# Side-chain choices for a minibinder against a C40 family peptidase

The site on this C40 family peptidase from a Bacteroidota bacterium posed a problem of mixed chemistry. Built largely from loops, it set aromatic and aliphatic side chains among hydroxyls, charges and exposed backbone. A binder had to cover the nonpolar surface while offering partners to the polar groups it took away from water. All structures and binding outcomes here were computer predictions, not measurements.

Target sequence: MKLSRFTYILFLLIVFGCGTKHQATGGSSSKNNIEDKYSHLLGVNKENISDRKLYAFIDDWYGTPYQYGGKTKKGIDCSGFTILLYKEVFGKELCGTSSSLYNQCKKISKEELKEGDLVFFKIESKDISHIGIYLQNNKFVHASTKAGIIVNDLNEVYYKKYFAGGGRMK

Starting binder sequence: SEEERDRILDELEPIHFRLVGRFESLQARFERRQARAAAGEGPSLEELIEDQRILDRLDVQIIRTDRAIRAVNAAYEAAQQ

Here is the predicted structure of the unmutated complex.
């Protein structure tokens, strides 16, 4: 039974990839869908969606619900998503909370933000309370309470009001 | 409705993140105070116990707001079926 299940799973993947010739666009279609989606979400040309590992990771997690202290597809919070993304995409082990990550990074002005930099917010607080990952064109990805993992814009009234600074991890 | 969900979450989200920010700030302070106490420089054990009690109270409040946020989202999703 176990060998049969492993063999079936492996064979099924190969068969789907090879067995339907007019259906063998999955890889290309998947790439185009991600590039189309994120070029639209970010308001940039498709060629700017060049870090395939980053955008594939974001897309895989897109819409995952918010949960304080969460670290899984069932629920994840802002610092948890940031730590996971950095490990899986950039191969960097981060640890801590949004506040502690802010203290660990080199401070970067809003105008100097680059893809992968961190963005921090003081939402109704004197203290750092929220974090996201900058993408392009003032867009950032984060774990929102309303939509889970989603792309928002730093110029939105809410995020502009609470923006506390940018950060770059070494 | 989506408008009703958004109205409720617009009230809950700032409260949630205000508590998270306060908790994280106090936790960092608590860790520094623990290190000083371990080095024999104070604070006292009684002060550290009070620090922990405050953190525990904030954590409970944060969890309550998290549960409320998730409940509102779950109710909205159920209504869409």
């Amino acid at each position: 039974m176990k060998l049969s299940r492993f063999t079936y799973i492996l064979f099924l993947l190969i068969v789907f990839g090879c067995g339907t010739k007019h259906q063998a666009t999955g890889g290309s279609s998947s790439k185009n869908n991600i590039e189309d989606k994120y070029s639209h979400l970010l308001g940039v040309n498709k060629e700017n969606i060049s870090d395939r590992k980053l955008y594939a990771f974001i897309d895989d997690w897109y819409g995952t619900p918010y949960q304080y202290g969460g670290k899984t597809k069932k629920g994840i919070d802002c610092s948890g998503f940031t730590i996971l993304l950095y490990k899986e995409v950039f191969g960097k082990e981060l640890c801590g909370t949004s506040s502690s990550l802010y203290n660990q990074c080199k401070k970067i002005s809003k105008e100097e933000l680059k893809e992968g930099d961190l963005v921090f917010f003081k939402i109704e607080s004197k203290d750092i309370s929220h974090i996201g990952i900058y993408l392009q064109n003032n867009k950032f990805v984060h774990a929102s309470t309303k939509a889970g993992i989603i792309v928002n814009d730093l110029n939105e009234v809410y995020y502009k009001k609470y923006f506390a600074g940018g950060g770059r991890m070494k | 409705s989506e408008e009703e969900r958004d109205r409720i979450l617009d009230e809950l989200e700032p409260i949630h993140f205000r508590l998270v920010g306060r908790f994280e700030s106090l936790q960092a302070r608590f860790e520094r105070r623990q290190a000083r106490a371990a080095a024999g420089e104070g604070p006292s054990l009684e002060e550290l116990i009070e620090d922990q009690r405050i953190l525990d109270r904030l954590d409970v409040q944060i969890i309550r707001t998290d549960r409320a946020i998730r409940a509102v989202n779950a109710a909205y999703e159920a209504a869409q079926q």

The 81-residue minibinder met the site with two helices. Each variant was made from the best design at that point, called the parent sequence, and compared with it.

## The first helix and its neighbours on the second

Against the parent sequence, E13K/I62M lost heavily on predicted affinity. Binder Glu13 had hydrogen-bonded to target Thr145 and Tyr158, while binder Ile62 lay against target Tyr68. The variant could not be placed reliably. Lysine cannot accept hydrogen bonds from those hydroxyls as a carboxylate can, a plausible cause, though the edits were not separated.

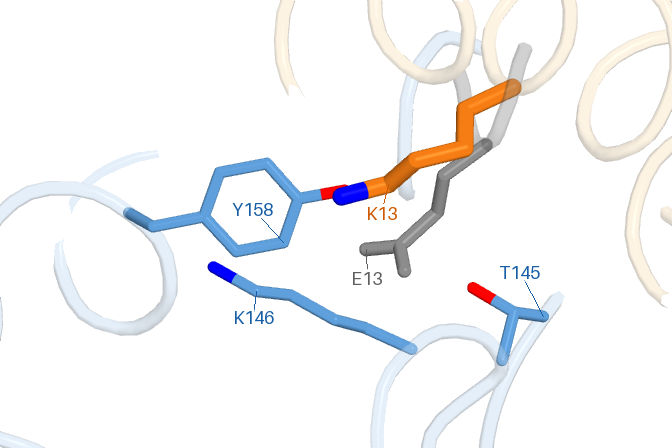
E13K near target Thr145, Lys146 and Tyr158, with the old side chain gray, the new one orange and target residues blue. Dashes in these pictures mark polar contacts in a single prediction; the text counts only contacts that most of the models share.

Within the binder, D6G/R70I decreased predicted affinity. Binder Arg70 had rested against target Gln67, whereas isoleucine only grazed that residue and Tyr66. Position 6 remained marginal to target Lys146, whose backbone gained a hydrogen bond from binder Arg5. Either the shorter reach at 70 or a helix loosened by glycine could have outweighed that gain.

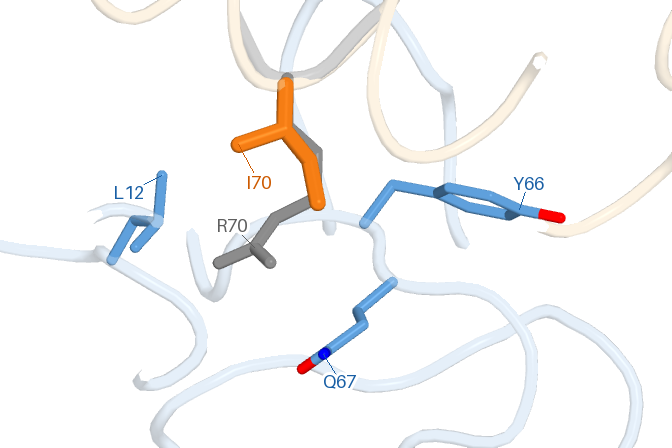
R70I near target Tyr66 and Gln67, with the old binder laid onto the new pose.

Following F17R/I69L, modelled binding was sharply reduced. Binder Phe17 had nestled among target Tyr66, Ile123, Ser129, His130 and Thr145, and binder Ile69 also met Thr145. No dependable complex emerged, probably because a charged group was costly to bury where the phenyl ring had been.

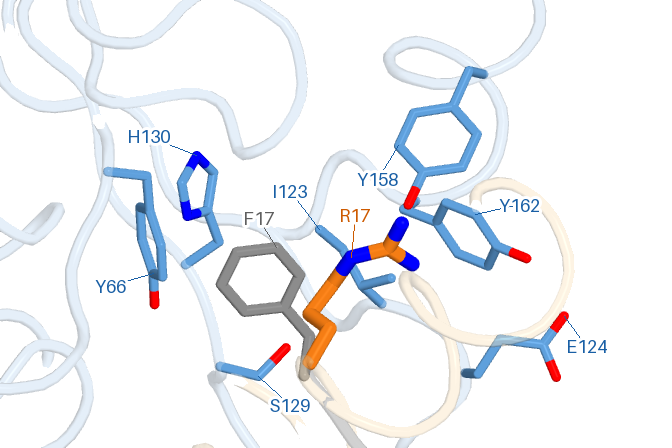
F17R laid onto the earlier pose, among target Tyr66, Ile123, Ser129 and His130.

The F17L/R70V variant was predicted to be a weaker binder than the parent sequence. Leucine kept contact with target Ile123 and His130 but gave up Tyr66, Ser129 and Thr145, suggesting that it filled only part of the ring's space. Packing against target Gln67 also disappeared at binder positions 66 and 70, and binder Arg22 came near the like charge of target Lys126.

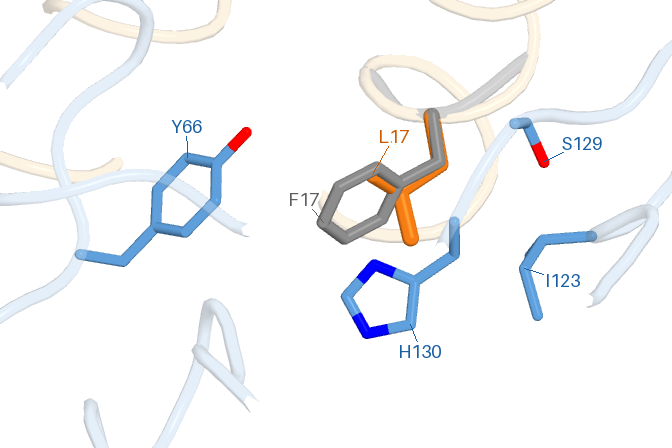
F17L among target Tyr66, Ile123, Ser129 and His130, with the old binder laid onto the new pose.

With E13D/S25G, predicted binding improved. The shorter binder Asp13 kept the hydrogen bonds to target Thr145 and Tyr158, while Gly25 surrendered the bond to target Asp127. The backbones of binder Phe17 and Arg18 gained bonds to target Ser129 and Ile123, respectively, and binder Glu24 traded its bond to target Ser98 for packing against Ser99. Smaller side chains may have let the helix settle closer. Both edits were carried forward.

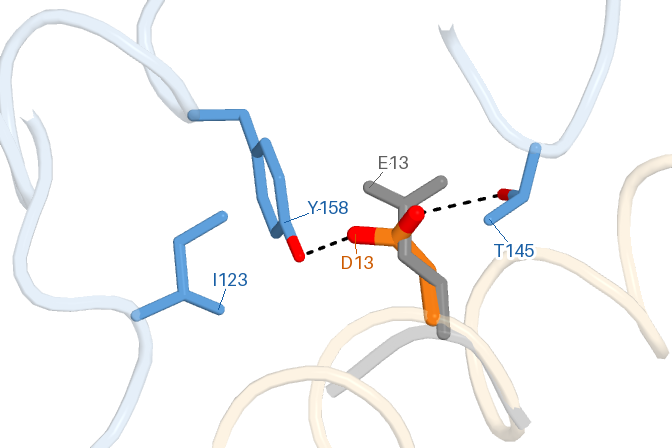
E13D beside target Ile123, Thr145 and Tyr158, with the old binder laid onto the new pose.

## Target Tyr68 and the stretch from Ile123 to His130

For R7E/I62M, the direction of predicted binding was downward. Binder position 7 had no lasting target contact in either form, and methionine met target Tyr68 as isoleucine had. Binder Val20 shifted from target Tyr68 to Ser129, and the backbone bond between binder Arg18 and target Ile123 vanished. The contacts at the edited positions did not explain the loss.

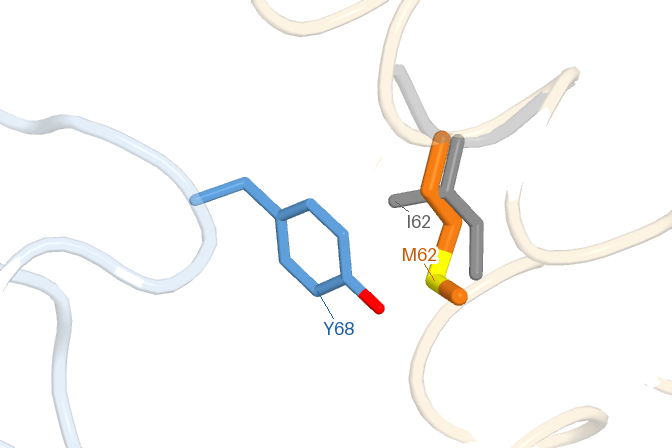
I62M beside target Tyr68.

Compared with the parent sequence, E2P/F17I fell far behind on computed affinity. Binder Glu2 had made no stable contact, whereas Phe17 had filled the pocket around target Ile123 and His130. The variant had no trustworthy pose. Branched isoleucine probably substituted poorly for a flat ring, although proline might also have disturbed the start of the helix.

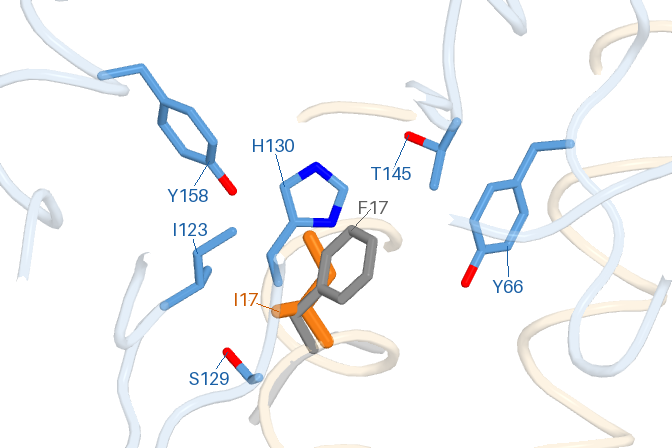
F17I laid onto the earlier pose, among target Tyr66, Ile123, His130 and Thr145.

The R7Y/G21N change greatly decreased the binder's expected affinity. Binder Arg7 had no regular partner, and Gly21 had only brushed target Ser125, Asp127, Ile128 and Ser129. No convincing placement was found afterwards. Glycine's sparse contacts may have concealed a tight approach to the target loop, with little room for a side chain.

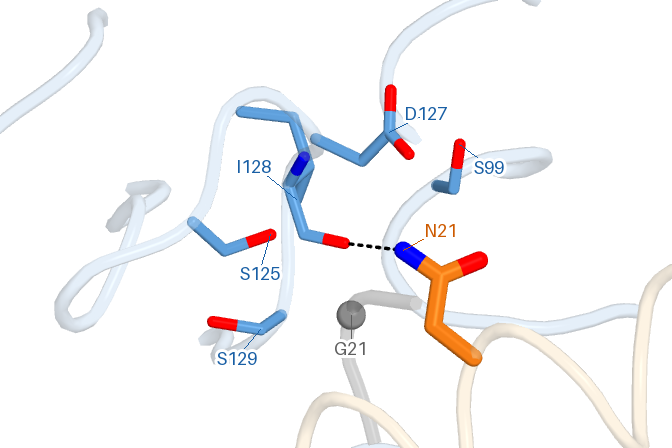
G21N near target Ser125, Asp127, Ile128 and Ser129.

After I62R/D66G, predicted binding was severely reduced. Binder Asp66 had lain against target Gln67 and Tyr68 and hydrogen-bonded to the Tyr68 backbone, while binder Ile62 supplied nonpolar contact with that tyrosine. The variant's pose was unresolved. Removing the carboxylate, putting glycine in a helix and adding a charge at 62 could each have contributed.

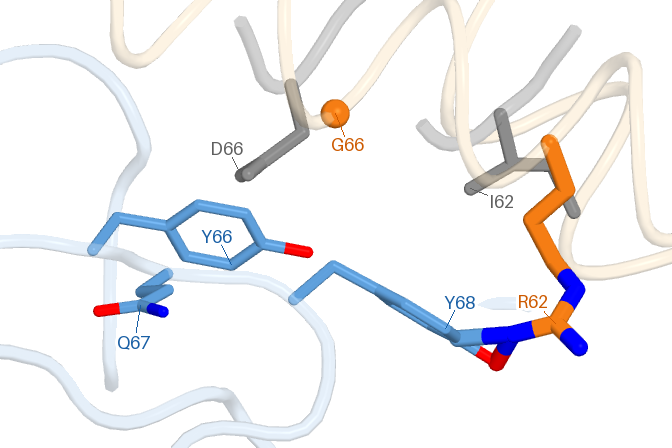
I62R/D66G beside target Tyr66, Gln67 and Tyr68.

## The region around target Thr97, Ser99 and Ile128

The R5H/E24S variant was modelled as a stronger binder than the parent sequence. Binder Glu24 had already bonded to target Thr97 and the Ser99 backbone. Serine kept those links and added the Ser99 side chain and Ile128 backbone, while its own backbone bonded to Thr97. A hydroxyl can both donate and accept hydrogen bonds, which may have suited this polar niche.

Binder His5 settled against target Lys146, which Arg5 had only skimmed, and that lysine's salt bridge moved from binder Asp10 to Asp6. Binder Val20 and Gln27 gained packing, while Asp13 lost its bond to target Tyr158. Neither edit could take sole credit, and both entered the parent sequence.

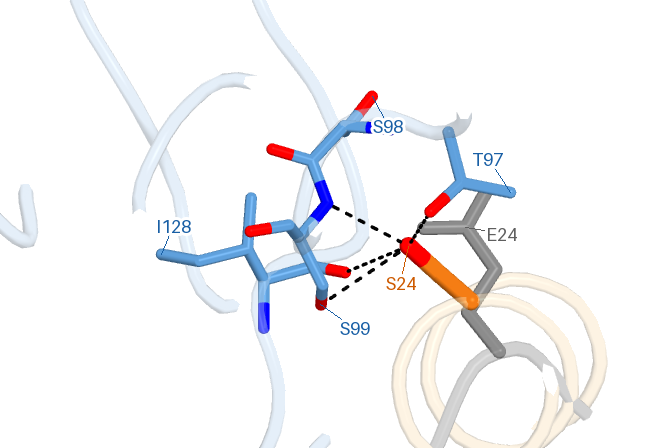
E24S among target Thr97, Ser98, Ser99 and Ile128.

With D6N/G21K, predicted binding suffered badly. Asparagine removed the charge that binder Asp6 had paired with target Lys146, and lysine put a long side chain where glycine had faced target Asp127 and its neighbours. No reliable pose remained. Crowding at 21 was again a reasonable inference, despite the opposite charge nearby.

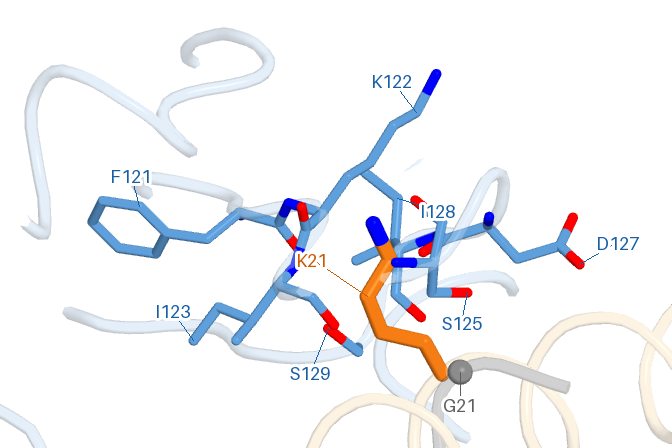
G21K laid onto the earlier pose, near target Ser125, Asp127, Ile128 and Ser129.

For D13E/S24H, computed binding moved downward. Binder Glu13 regained the hydrogen bond to target Tyr158. Binder His24 lay against target Thr97 and Ser99 and still bonded to the Ile128 backbone, but lacked serine's other hydrogen bonds, and binder Gln27 left target Thr97. The thinner polar network may have mattered, though the longer acid at 13 could have shared the blame.

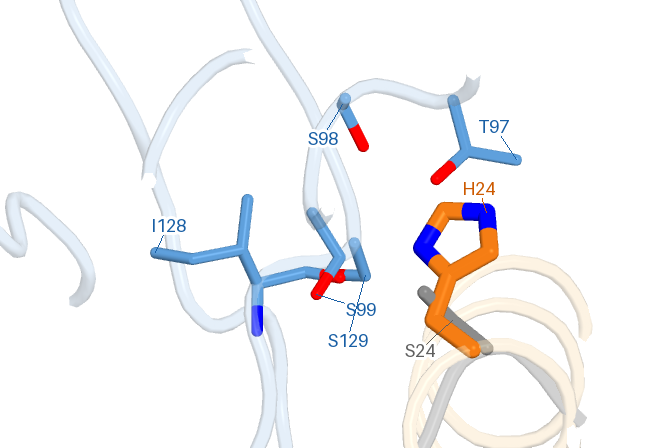
S24H near target Thr97, Ser99 and Ile128, with the old binder laid onto the new pose.

Against the parent sequence, S24V/D59I lost by a wide margin on predicted affinity. Neither new side chain could replace the hydrogen bonds of binder Ser24, or that of binder Asp59 to target Tyr68. The binder adopted a different pose, with its Val24 on target Leu13 and its Ile59 on target Leu41 and Tyr62. These contacts probably reflected loss of the original fit rather than a useful alternative.

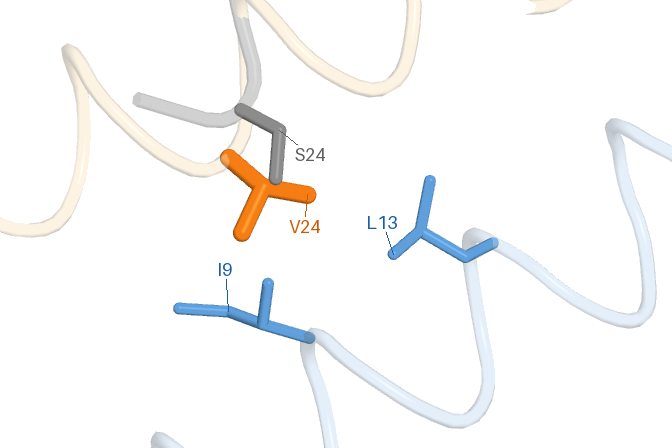
S24V near target Ile9 and Leu13, with the old binder laid onto the new pose.

Within the binder, G21L/S24Y caused a large decrease in modelled affinity. The pose changed here too: binder Leu21 met target Ile150, and binder Tyr24 lay against target Lys37, His40 and Leu41, hydrogen-bonding to the histidine. The surface around target Ile128 and Ser99 apparently could not take this much bulk in place of glycine and serine.

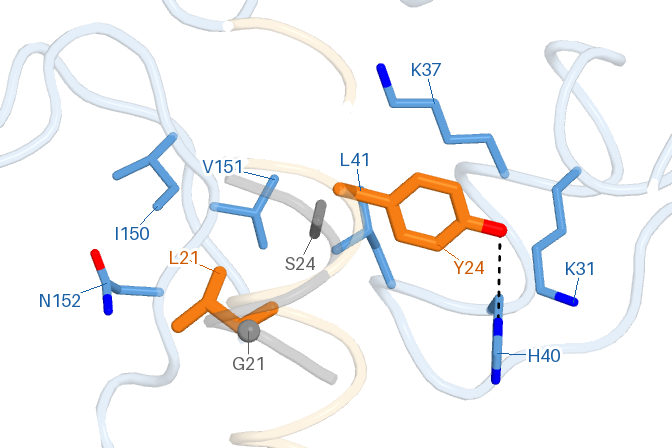
G21L/S24Y near target Lys37, His40, Leu41 and Ile150, with the old binder laid onto the new pose.

Following S24Q/D59N, predicted binding was essentially unaltered. Binder Gln24 packed against target Thr97 and Ser99 and bonded to Ser98 and the Ile128 backbone, while binder Asn59 lost the bond to target Tyr68. The salt bridge to target Lys146 returned to binder Asp10, and binder Asp13 regained target Tyr158. A longer, flexible polar residue thus seemed tolerable at 24, perhaps with help from these shifts. The parent sequence was retained.

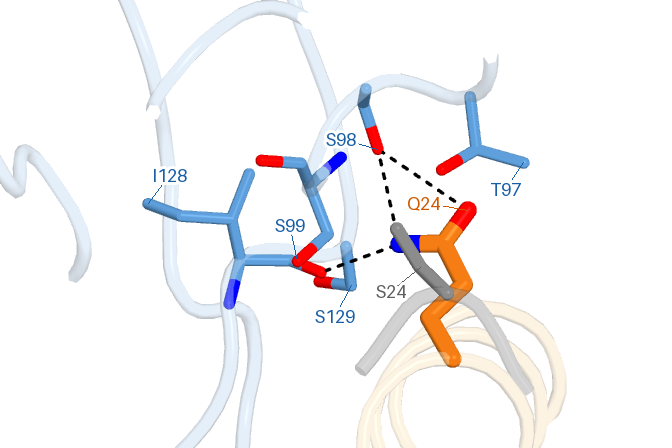
S24Q among target Thr97, Ser98, Ser99 and Ile128.

## The flanks at target Thr145 and Asn103

The I69L/N73L variant was about level with the parent sequence in expected binding. Binder Ile69 had touched target Thr145 and binder Asn73 had bonded to its backbone. Both contacts went, and Leu73 instead met target Lys146, which lost binder His5 and Asp6. Across the site, binder Phe23, Ala28 and Glu31 picked up target Thr97, Ser99 and Ser100, respectively, possibly offsetting the losses. Neither edit was kept.

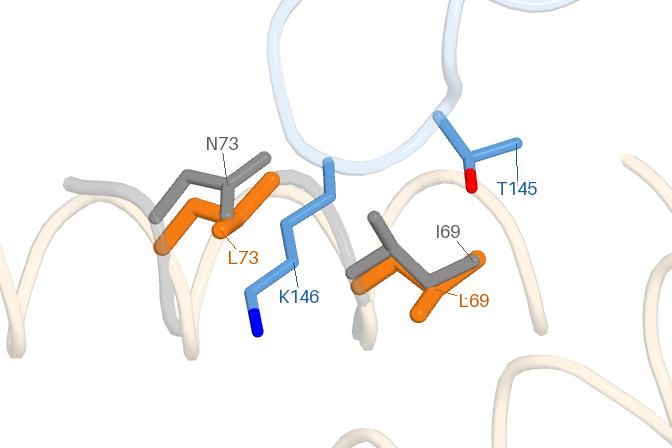
I69L/N73L beside target Thr145 and Lys146.

With A28L/I63R, computed binding improved. Binder Ala28 had scarcely reached target Asn103, whereas leucine spread across Ser99, Ser100 and Asn103. Binder Arg63 preserved isoleucine's packing against target Tyr68. Binder Phe23 gained contact with target Thr97 and binder Arg32 bonded to target Asn103, although binder Arg18 lost its salt bridge to target Glu124. Fuller coverage of the target helix was a likely explanation, but leucine was never tested alone. Both edits were kept.

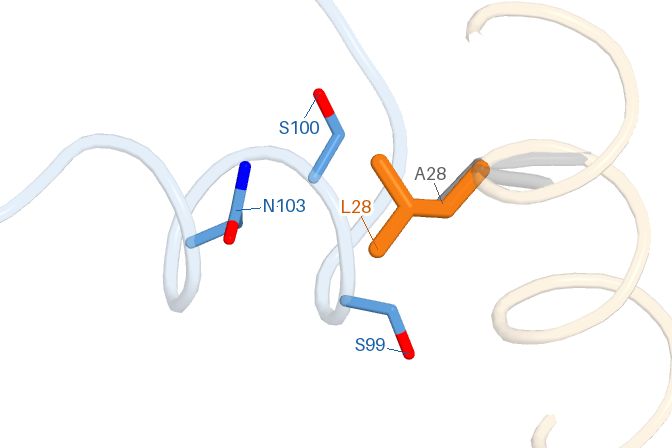
A28L beside target Ser99, Ser100 and Asn103.

## The interface as a whole

The A28L/I63R variant was the best design overall. It carried R5H/E13D/E24S/S25G/A28L/I63R and was predicted to bind far better than the starting sequence, with a confidently modelled interface.

Final binder sequence: SEEEHDRILDELDPIHFRLVGRFSGLQLRFERRQARAAAGEGPSLEELIEDQRILDRLDVQIRRTDRAIRAVNAAYEAAQQ

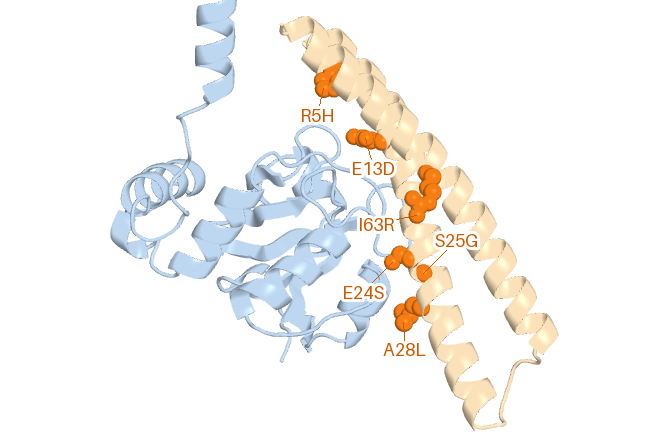
The final complex, with the target pale blue, the binder pale orange and side chains that differ from the start shown as orange spheres.

Because edits came in pairs, preferences at single positions remained inferences. On the binder's first helix, the predictions favored phenylalanine at 17 against target Ile123 and His130, glycine at 21 beside the target loop, and a short acid at 13 for target Thr145. At 24 they favored a hydrogen-bonding side chain, with serine in the best design and glutamine tolerated. Leucine at 28 covered the target helix, while His5 and Gly25 each arrived in a beneficial pair.

On the second helix, the favored arrangement surrounded target Tyr68 with hydrogen-bonding aspartates at 59 and 66 and packing side chains at 62 and 63, while binder Arg70 reached target Gln67. The predictions argued against lysine at 13, charged or aliphatic replacements at 17, added bulk at 21, valine or aromatic rings at 24, replacing isoleucine at 62, glycine at 66, and short branched residues at 70.